# Substitutions in a minibinder against dihydrodipicolinate synthase

The target is dihydrodipicolinate synthase from Coemansia, possibly a single domain of it.

Target sequence: MECIYHEQRSPQIRYKSWTKRELSKYTGSDNGPILIAVKGKVYDVSLGRGFYGTGCAYNVFAGRDASRLLATQSFDDGMTEAELDAPIDSLQDLTDEDLESLDAYVGLFTVKYQCVGDLIED

Starting minibinder: SRARRLFIRLAKKVEKGGKLTAKEMKEFVEVVKEEPKYKDGLDALFMYDKDPERFKREVEKILQ

In silico complex, binder last:
């Protein structure tokens, strides 16, 4: 599937608290908003649609808490119901090296994208 | 520029299949704050895309 990049008109996303299931609706489908959670904060990455949009290389992170995947520099097979039903990933098993990498990714999101809220439990 | 030189160095490392260290990533974040022209380098380099042709196209686009 080819990555589609368009000049975008982002709908305004209001700053709020987000559950994982609520976040899961914002995967960039139908050229809609793209949200990603990283280390407890939610970012609007719609300006990076060429990376995170439908059919693009990093869409696997869209609508999800990407912290573990980013920290370990890995991919998986996408969002699951089990993931959405579980508590927010505590990340307590990550190595110090993984956590340092995660902090660097937080730097990426804070520099380039707007924070639109916090990730919370139901 | 510092951002351009660092971007090229890091892009060559990723092209050869290397992983960026947290220190390298944090350095690049700082230089991009000073030169926002290279912001897309953050996504291209940090997100570990292993498709060589797509990576090459992104690097070329950023260096233009």
């Amino acid at each position: 599937m080819e990555c589609i990049y368009h000049e975008q008109r982002s709908p305004q996303i209001r700053y709020k608290s987000w559950t994982k299931r609520e976040l899961s609706k914002y995967t960039g489908s139908d050229n809609g908003p793209i949200l990603i959670a990283v280390k407890g904060k939610v970012y609007d990455v719609s300006l990076g649609r060429g990376f995170y949009g439908t059919g693009c290389a990093y869409n696997v992170f869209a609508g999800r808490d990407a912290s573990r995947l980013l920290a370990t520099q890995s991919f998986d097979d996408g969002m699951t119901e089990a993931e959405l039903d579980a508590p927010i990933d505590s990340l307590q098993d990550l190595t110090d090296e993984d956590l340092e990498s995660l902090d660097a990714y937080v730097g990426l999101f804070t520099v380039k994208y707007q924070c639109v809220g916090d990730l919370i439990e139901d | 520029s510092r951002a351009r030189r660092l971007f090229i160095r890091l892009a060559k490392k990723v092209e050869k299949g290397g992983k960026l260290t947290a220190k390298e990533m944090k350095e690049f974040v700082e230089v991009v704050k000073e030169e926002p022209k290279y912001k897309d380098g953050l996504d291209a380099l940090f997100m570990y895309d292993k498709d060589p042709e797509r990576f090459k196209r992104e690097v070329e686009k950023i260096l233009q």

All structures and binding changes described here are computer predictions, not laboratory observations.

## 1. D43W/Y48S/R54A

Problem: With the starting binder as the parent sequence, what does D43W/Y48S/R54A do across helices 3 and 4?

Solution: Computed binding goes down sharply, and the mutant has no reliable docked position. In the parent sequence, Asp43 forms a salt bridge with target Lys112 and hydrogen bonds with target Tyr52 and Tyr113. Binder Tyr48 lies against target Phe61 and Phe75, and binder Arg54 against target Ala57. Tryptophan cannot form the salt bridge and serine offers little packing surface, so either may contribute.

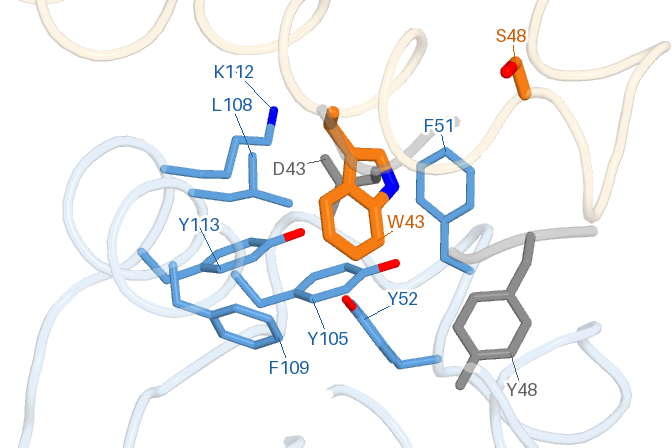
D43W and Y48S near target Tyr52, Lys112 and Tyr113, with old side chains gray, new ones orange and target residues blue. Each close-up shows one of several predicted models, with close polar atoms joined by dashes; the text counts only contacts that most of the models share.

## 2. R54A

Problem: How does R54A, in helix 4, fare alone?

Solution: Computed binding goes up, and this mutant becomes the parent sequence. Alanine gives up the arginine's contact with target Ala57, and the binder shifts. Binder Leu20 and Ala22 gain backbone hydrogen bonds to target Gln73 and Glu97 respectively, while binder Asp43 loses its bond to target Tyr113. Removing the long side chain probably allows a better overall fit. It also suggests that the first mutant suffers from its other substitutions.

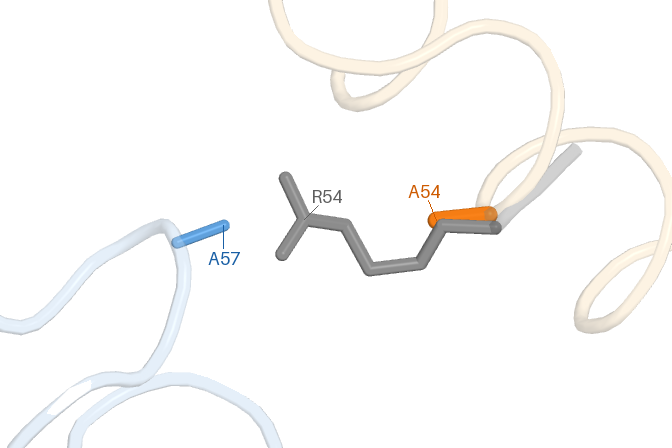
R54A beside target Ala57.

## 3. K26A/D40Y/L42Y/E58L

Problem: What follows from K26A/D40Y/L42Y/E58L, which removes three charges and adds two aromatic rings?

Solution: Computed binding goes far down, with no convincing complex. Two salt bridges become impossible: binder Lys26 to target Glu100, and binder Asp40 to target Lys112. Tyrosine may also be too bulky where binder Leu42 meets target Leu108. Binder Glu58 only grazes target Phe51 in the parent sequence, so it has less to lose, but the four effects cannot be separated.

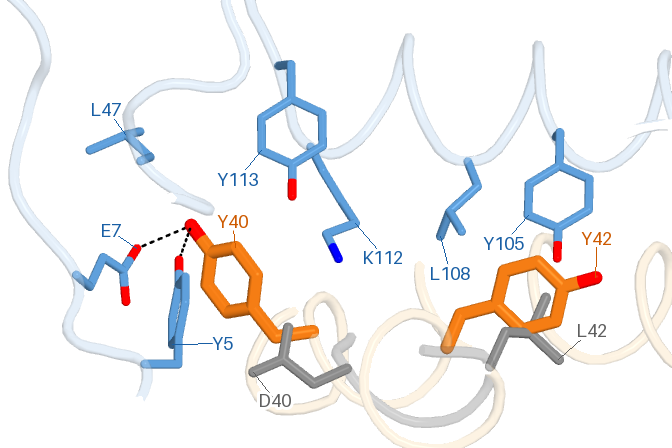
D40Y and L42Y near target Tyr105, Leu108, Lys112 and Tyr113.

## 4. D40P/K50R/E58D

Problem: D40P/K50R/E58D combines a proline in helix 3 with two charge-preserving substitutions. What is the effect?

Solution: Computed binding goes down. The binder moves, and none of the new residues keeps a stable contact. Position 40 loses its salt bridge to target Lys112, and position 50 leaves target Phe75. The backbone hydrogen bonds from binder Leu20 and Ala22 also disappear. Proline carries no charge and restricts the backbone, making it a plausible but unproven cause.

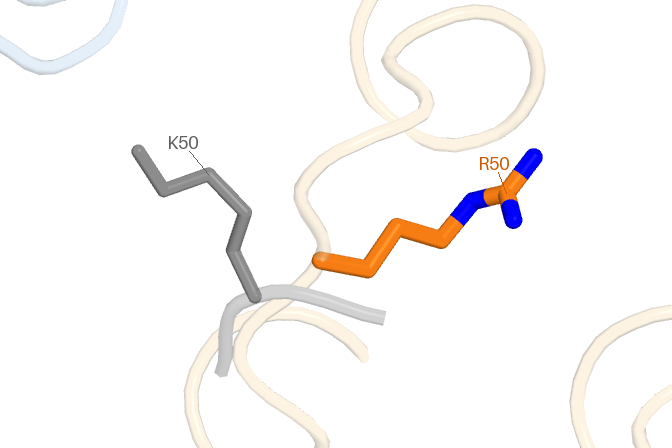
K50R, with the old binder laid onto the new pose and no target residue near enough to draw.

## 5. K39L

Problem: Does it matter if K39L puts a hydrophobic side chain in place of a helix 3 lysine?

Solution: It does, as computed binding goes down. Leucine still touches target Lys112, but the backbone hydrogen bond to that residue is gone. Binder Asp43 regains its bond to target Tyr113, while binder Ala22 loses its hold on target Glu97 and Ser101. The gain along helix 3 apparently fails to make up for the loosening of helix 2.

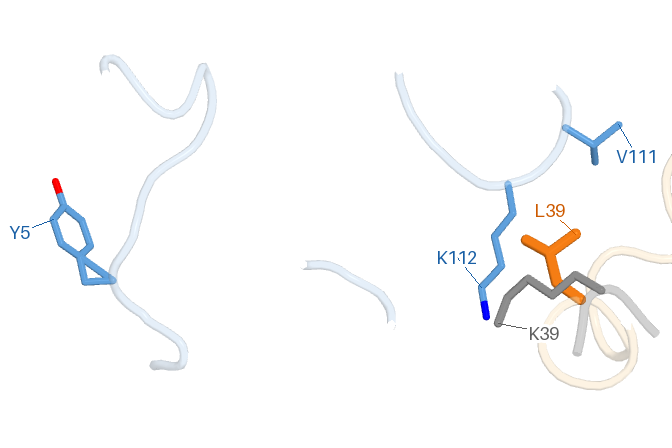
K39L near target Val111 and Lys112.

## 6. K39V/D40E/A44M/F46S

Problem: How does helix 3 respond to K39V/D40E/A44M/F46S?

Solution: Computed binding goes down by a wide margin. In the binder, Glu40 preserves the salt bridge to target Lys112 and Met44 packs against target Phe51, but Val39 lacks the earlier backbone hydrogen bond. Binder Ser46 hydrogen bonds to target Tyr105, replacing a ring that packs against both that tyrosine and target Gln73. A small polar group may be poor compensation for aromatic packing, although the binder's Lys26 salt bridge is lost too.

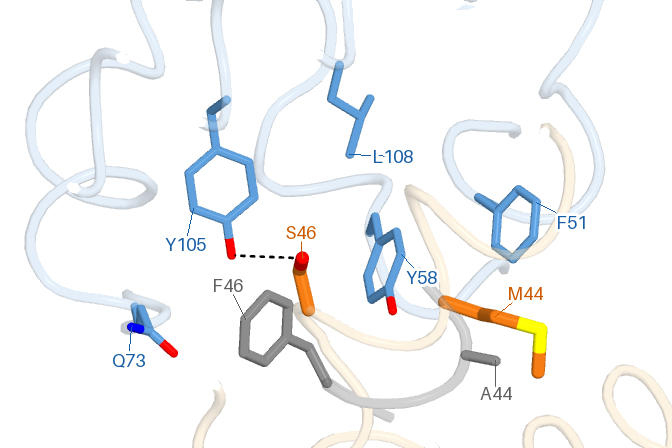
F46S and A44M near target Phe51, Gln73, Tyr105 and Leu108.

## 7. K26L

Problem: What happens when K26L removes a positive charge from helix 2?

Solution: For this mutant, computed binding goes down. Leucine keeps the lysine's contact with target Ala104 but cannot pair with target Glu100. Because the substitution stands alone, it supports the inference that this acidic part of the target favors a positive partner, though contacts also change elsewhere.

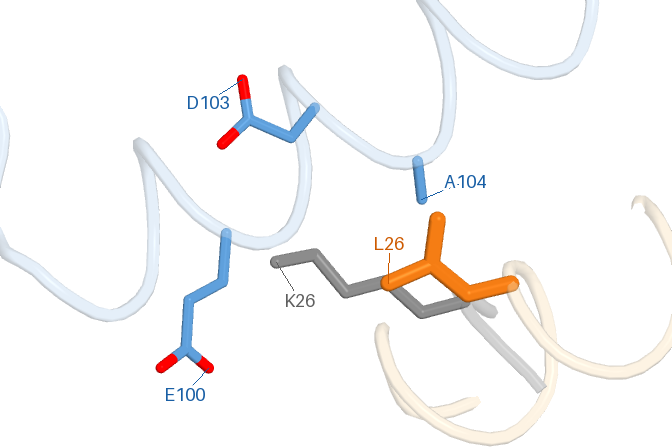
K26L near target Glu100, Asp103 and Ala104.

## 8. L20P

Problem: What does L20P do in the loop before helix 2?

Solution: It makes computed binding go down. Binder Leu20 has a backbone hydrogen bond to target Gln73, whereas proline merely brushes that residue. Helix 2 also loses contacts with target Glu97, Ser101 and Ala104. Proline has no backbone NH and limits how a loop can bend, which may disturb the seating of the helix that follows.

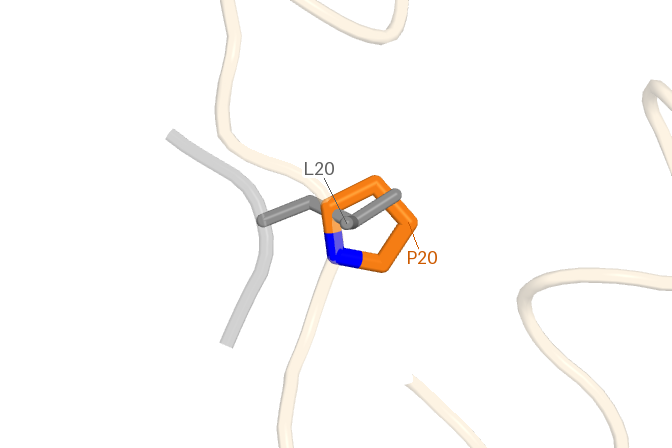
L20P, with no target residue close enough to be shown.

## 9. K50V

Problem: K50V places a short, branched side chain at the end of helix 3. How does the mutant compare?

Solution: Against this parent sequence, computed binding goes down. Valine keeps the lysine's packing on target Phe75 and adds target Ala57, so the local contacts do not explain the decline. The cost may lie farther away, where helix 2 loses contacts with target Glu97, Glu100 and Ser101.

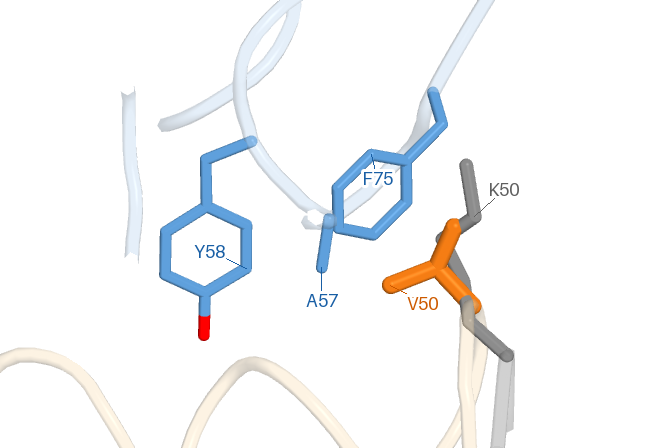
K50V near target Ala57, Tyr58 and Phe75.

## 10. K33L/D43N/K50D/E58M

Problem: What is the result of K33L/D43N/K50D/E58M, which alters four charged positions?

Solution: Computed binding goes down steeply, and no dependable pose emerges. Asparagine resembles binder Asp43 in shape but lacks the charge for its salt bridge with target Lys112. The mutant also replaces the binder lysines that rest on target Val111 and Phe75, and a glutamate that skims target Phe51. The missing salt bridge is one reasonable suspect among several.

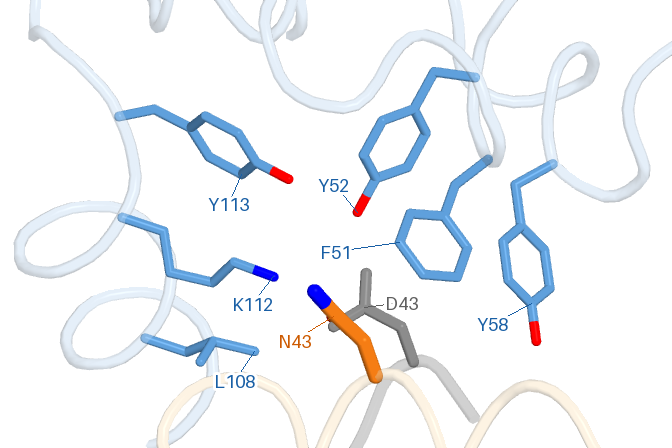
D43N near target Phe51, Tyr52, Lys112 and Tyr113.

## 11. M25K/G41A/D43E/A44L

Problem: How does M25K/G41A/D43E/A44L, spanning helices 2 and 3, affect the binder?

Solution: Computed binding goes up, and all four substitutions enter the parent sequence. Binder Lys25 retains methionine's packing on target Ala104 and Tyr105 while adding hydrogen bonds to target Gln73 and Ser101. Its hydrocarbon stem and polar tip seem to suit this mixed surface. Binder Glu43, one carbon longer than aspartate, keeps the salt bridge to target Lys112 and reaches target Tyr52 and Tyr113 with hydrogen bonds. Binder Ala41 and Leu44 make no consistent contact, though both generally favor helices. No single substitution can be given the credit.

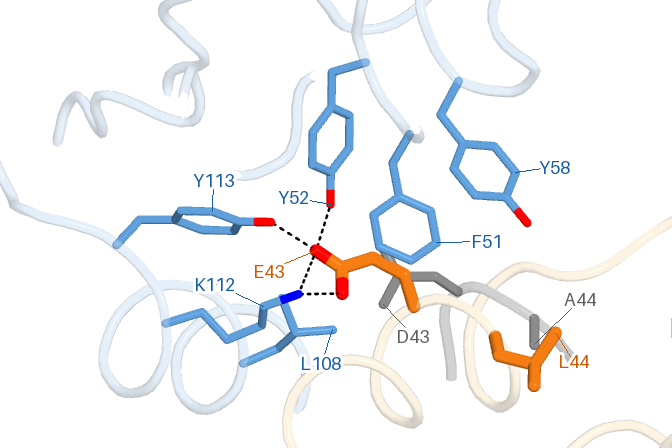
D43E and A44L near target Phe51, Tyr52, Lys112 and Tyr113.

## 12. A22E/K25M/L44Y/F46L

Problem: What does A22E/K25M/L44Y/F46L do to the new parent sequence?

Solution: It sends computed binding far down, leaving the pose uncertain. Methionine cannot reproduce the hydrogen bonds of binder Lys25, and leucine replaces the Phe46 ring that covers target Ala104, Tyr105 and Leu108. Binder Ala22 sits against target Glu100, so a glutamate there may be repelled. Position 44 has no regular contact to lose.

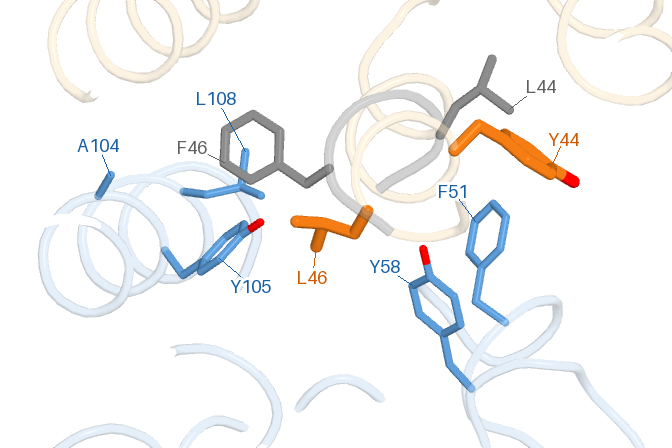
F46L and L44Y near target Phe51, Ala104, Tyr105 and Leu108.

## 13. L20M/K26R/D49E/E58D

Problem: Every substitution in L20M/K26R/D49E/E58D is chemically conservative. What is their combined effect?

Solution: Computed binding goes down a great deal. Binder Arg26 keeps the salt bridge to target Glu100 but leaves target Ala104, and binder Glu49 trades packing on target Phe75 for a hydrogen bond to target Gln73. Binder Met20 and Asp58 make no lasting contact. The unchanged binder Lys25 loses target Gln73 and Tyr105, which may matter, but these changes do not clearly account for so large a drop.

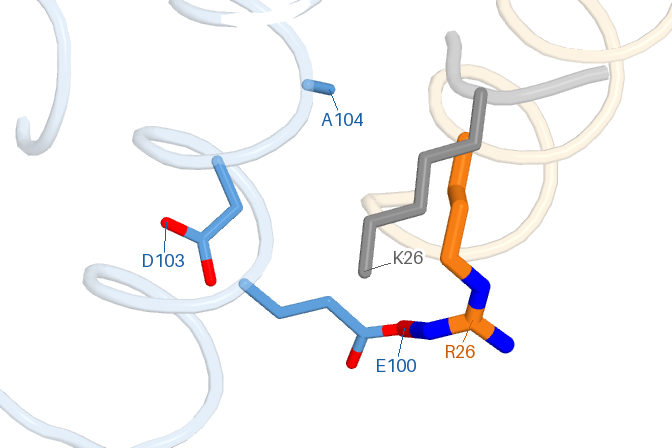
K26R near target Glu100, Asp103 and Ala104.

## 14. K25P/K39S/D40R

Problem: How does the binder fare with K25P/K39S/D40R?

Solution: Computed binding goes down heavily, and the mutant cannot be placed with confidence. Proline removes the side chain that bonds to target Gln73 and Ser101, and may distort helix 2. Arginine at binder position 40 puts a positive charge where aspartate pairs with target Lys112, while serine shortens the neighboring side chain that rests on the same lysine. Each could contribute.

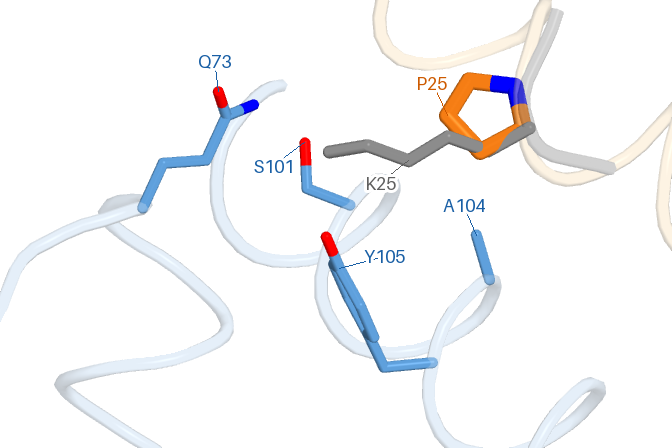
K25P near target Gln73, Ser101, Ala104 and Tyr105.

## 15. K50V/D51A/E58V

Problem: K50V/D51A/E58V replaces three charges with small nonpolar groups, from the end of helix 3 into helix 4. What happens?

Solution: Computed binding goes up, and this mutant is the next parent sequence. Previously, binder Lys50 only grazes target Ala57, and the two acids make no stable contact. Now binder Val50 packs against target Tyr58, Gln73 and Tyr105. Binder Ala51 touches target Phe75 and forms a backbone hydrogen bond to target Tyr58, whose side also meets binder Val58. Shedding charges probably lets this region settle against the aromatic surface. Since K50V alone lowers computed binding in an earlier parent sequence, any benefit from it seems to depend on context.

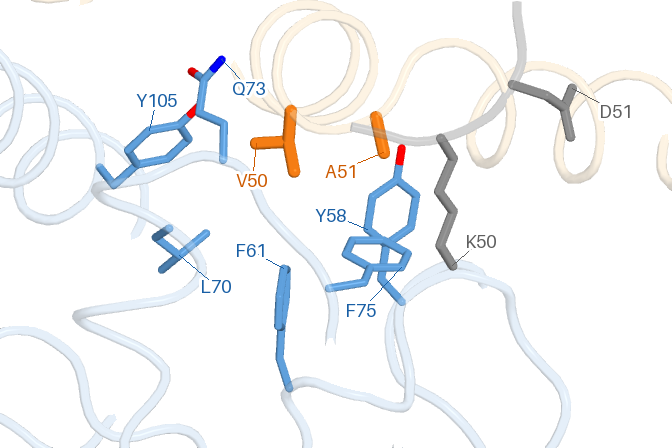
K50V and D51A near target Tyr58, Gln73, Phe75 and Tyr105, with the old binder laid onto the new pose.

## 16. T21A/K39T/E43M

Problem: What comes of T21A/K39T/E43M, with one substitution in a loop and two in helix 3?

Solution: Computed binding goes down drastically, with no trustworthy pose. Binder Thr21 and Lys39 touch the target only lightly in the parent sequence. Binder Glu43, however, bonds to target Tyr52, Lys112 and Tyr113. Methionine has similar reach but cannot replace those polar interactions, so it is the likeliest cause, though it is not tested alone.

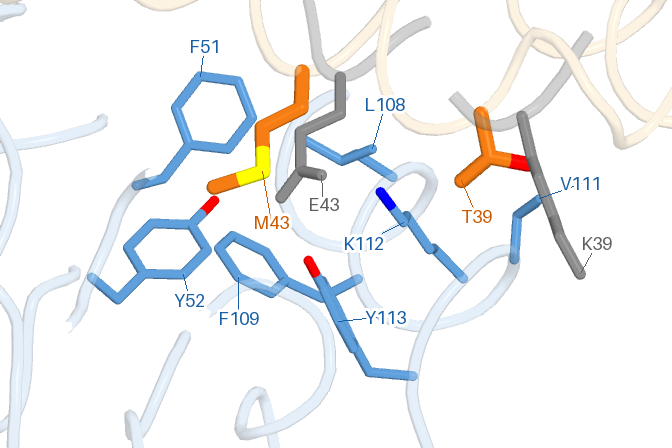
E43M and K39T near target Tyr52, Lys112 and Tyr113, with the mutant laid onto the earlier design's pose.

## 17. L44M

Problem: What does L44M, an exchange of hydrophobic side chains in helix 3, change?

Solution: Computed binding stays about level, and the parent sequence is retained. Leucine now packs against target Phe51, while methionine makes only a glancing contact. This contact appears to tolerate some loosening.

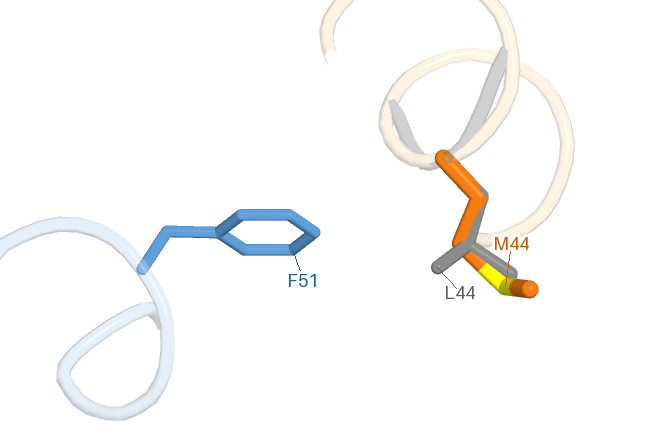
L44M beside target Phe51.

## What the target wants from a binder

The best design is mutant 15, which carries M25K/G41A/D43E/A44L/K50V/D51A/R54A/E58V. Its computed binding is far above that of the starting binder, and its interface is predicted with confidence.

Final sequence: SRARRLFIRLAKKVEKGGKLTAKEKKEFVEVVKEEPKYKDALELLFMYDVAPEAFKRVVEKILQ

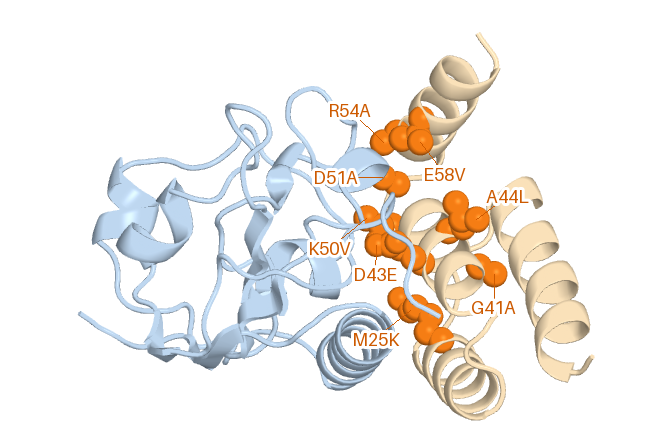
The whole final complex, with the target pale blue, the binder pale orange and side chains that differ from the start as orange spheres.

Along helix 2, the predictions favor a small residue at binder position 22, close to target Glu97 and Ser101. They favor lysine at 25, for hydrogen bonds to target Gln73 and Ser101, and at 26, opposite target Glu100.

Along helix 3, they favor acids at binder positions 40 and 43 facing target Lys112, with Glu43 also reaching target Tyr52 and Tyr113. Binder Leu42, Phe46 and Met47 supply hydrophobic packing across target Phe51, Tyr58, Tyr105 and Leu108, while position 44 accepts leucine or methionine. Farther along, small nonpolar residues at binder positions 50, 51, 54 and 58 together suit the surface around target Tyr58 and Phe75.

The predictions argue against proline at binder position 20, leucine at 26 or 39, and arginine at 54. Removing the acids at 40 or 43, replacing Phe46 and putting proline in the contact helices also look unfavorable, although that evidence comes only from combined substitutions. Throughout, the predictions favor keeping both contact helices seated, since a new local contact can come with losses elsewhere.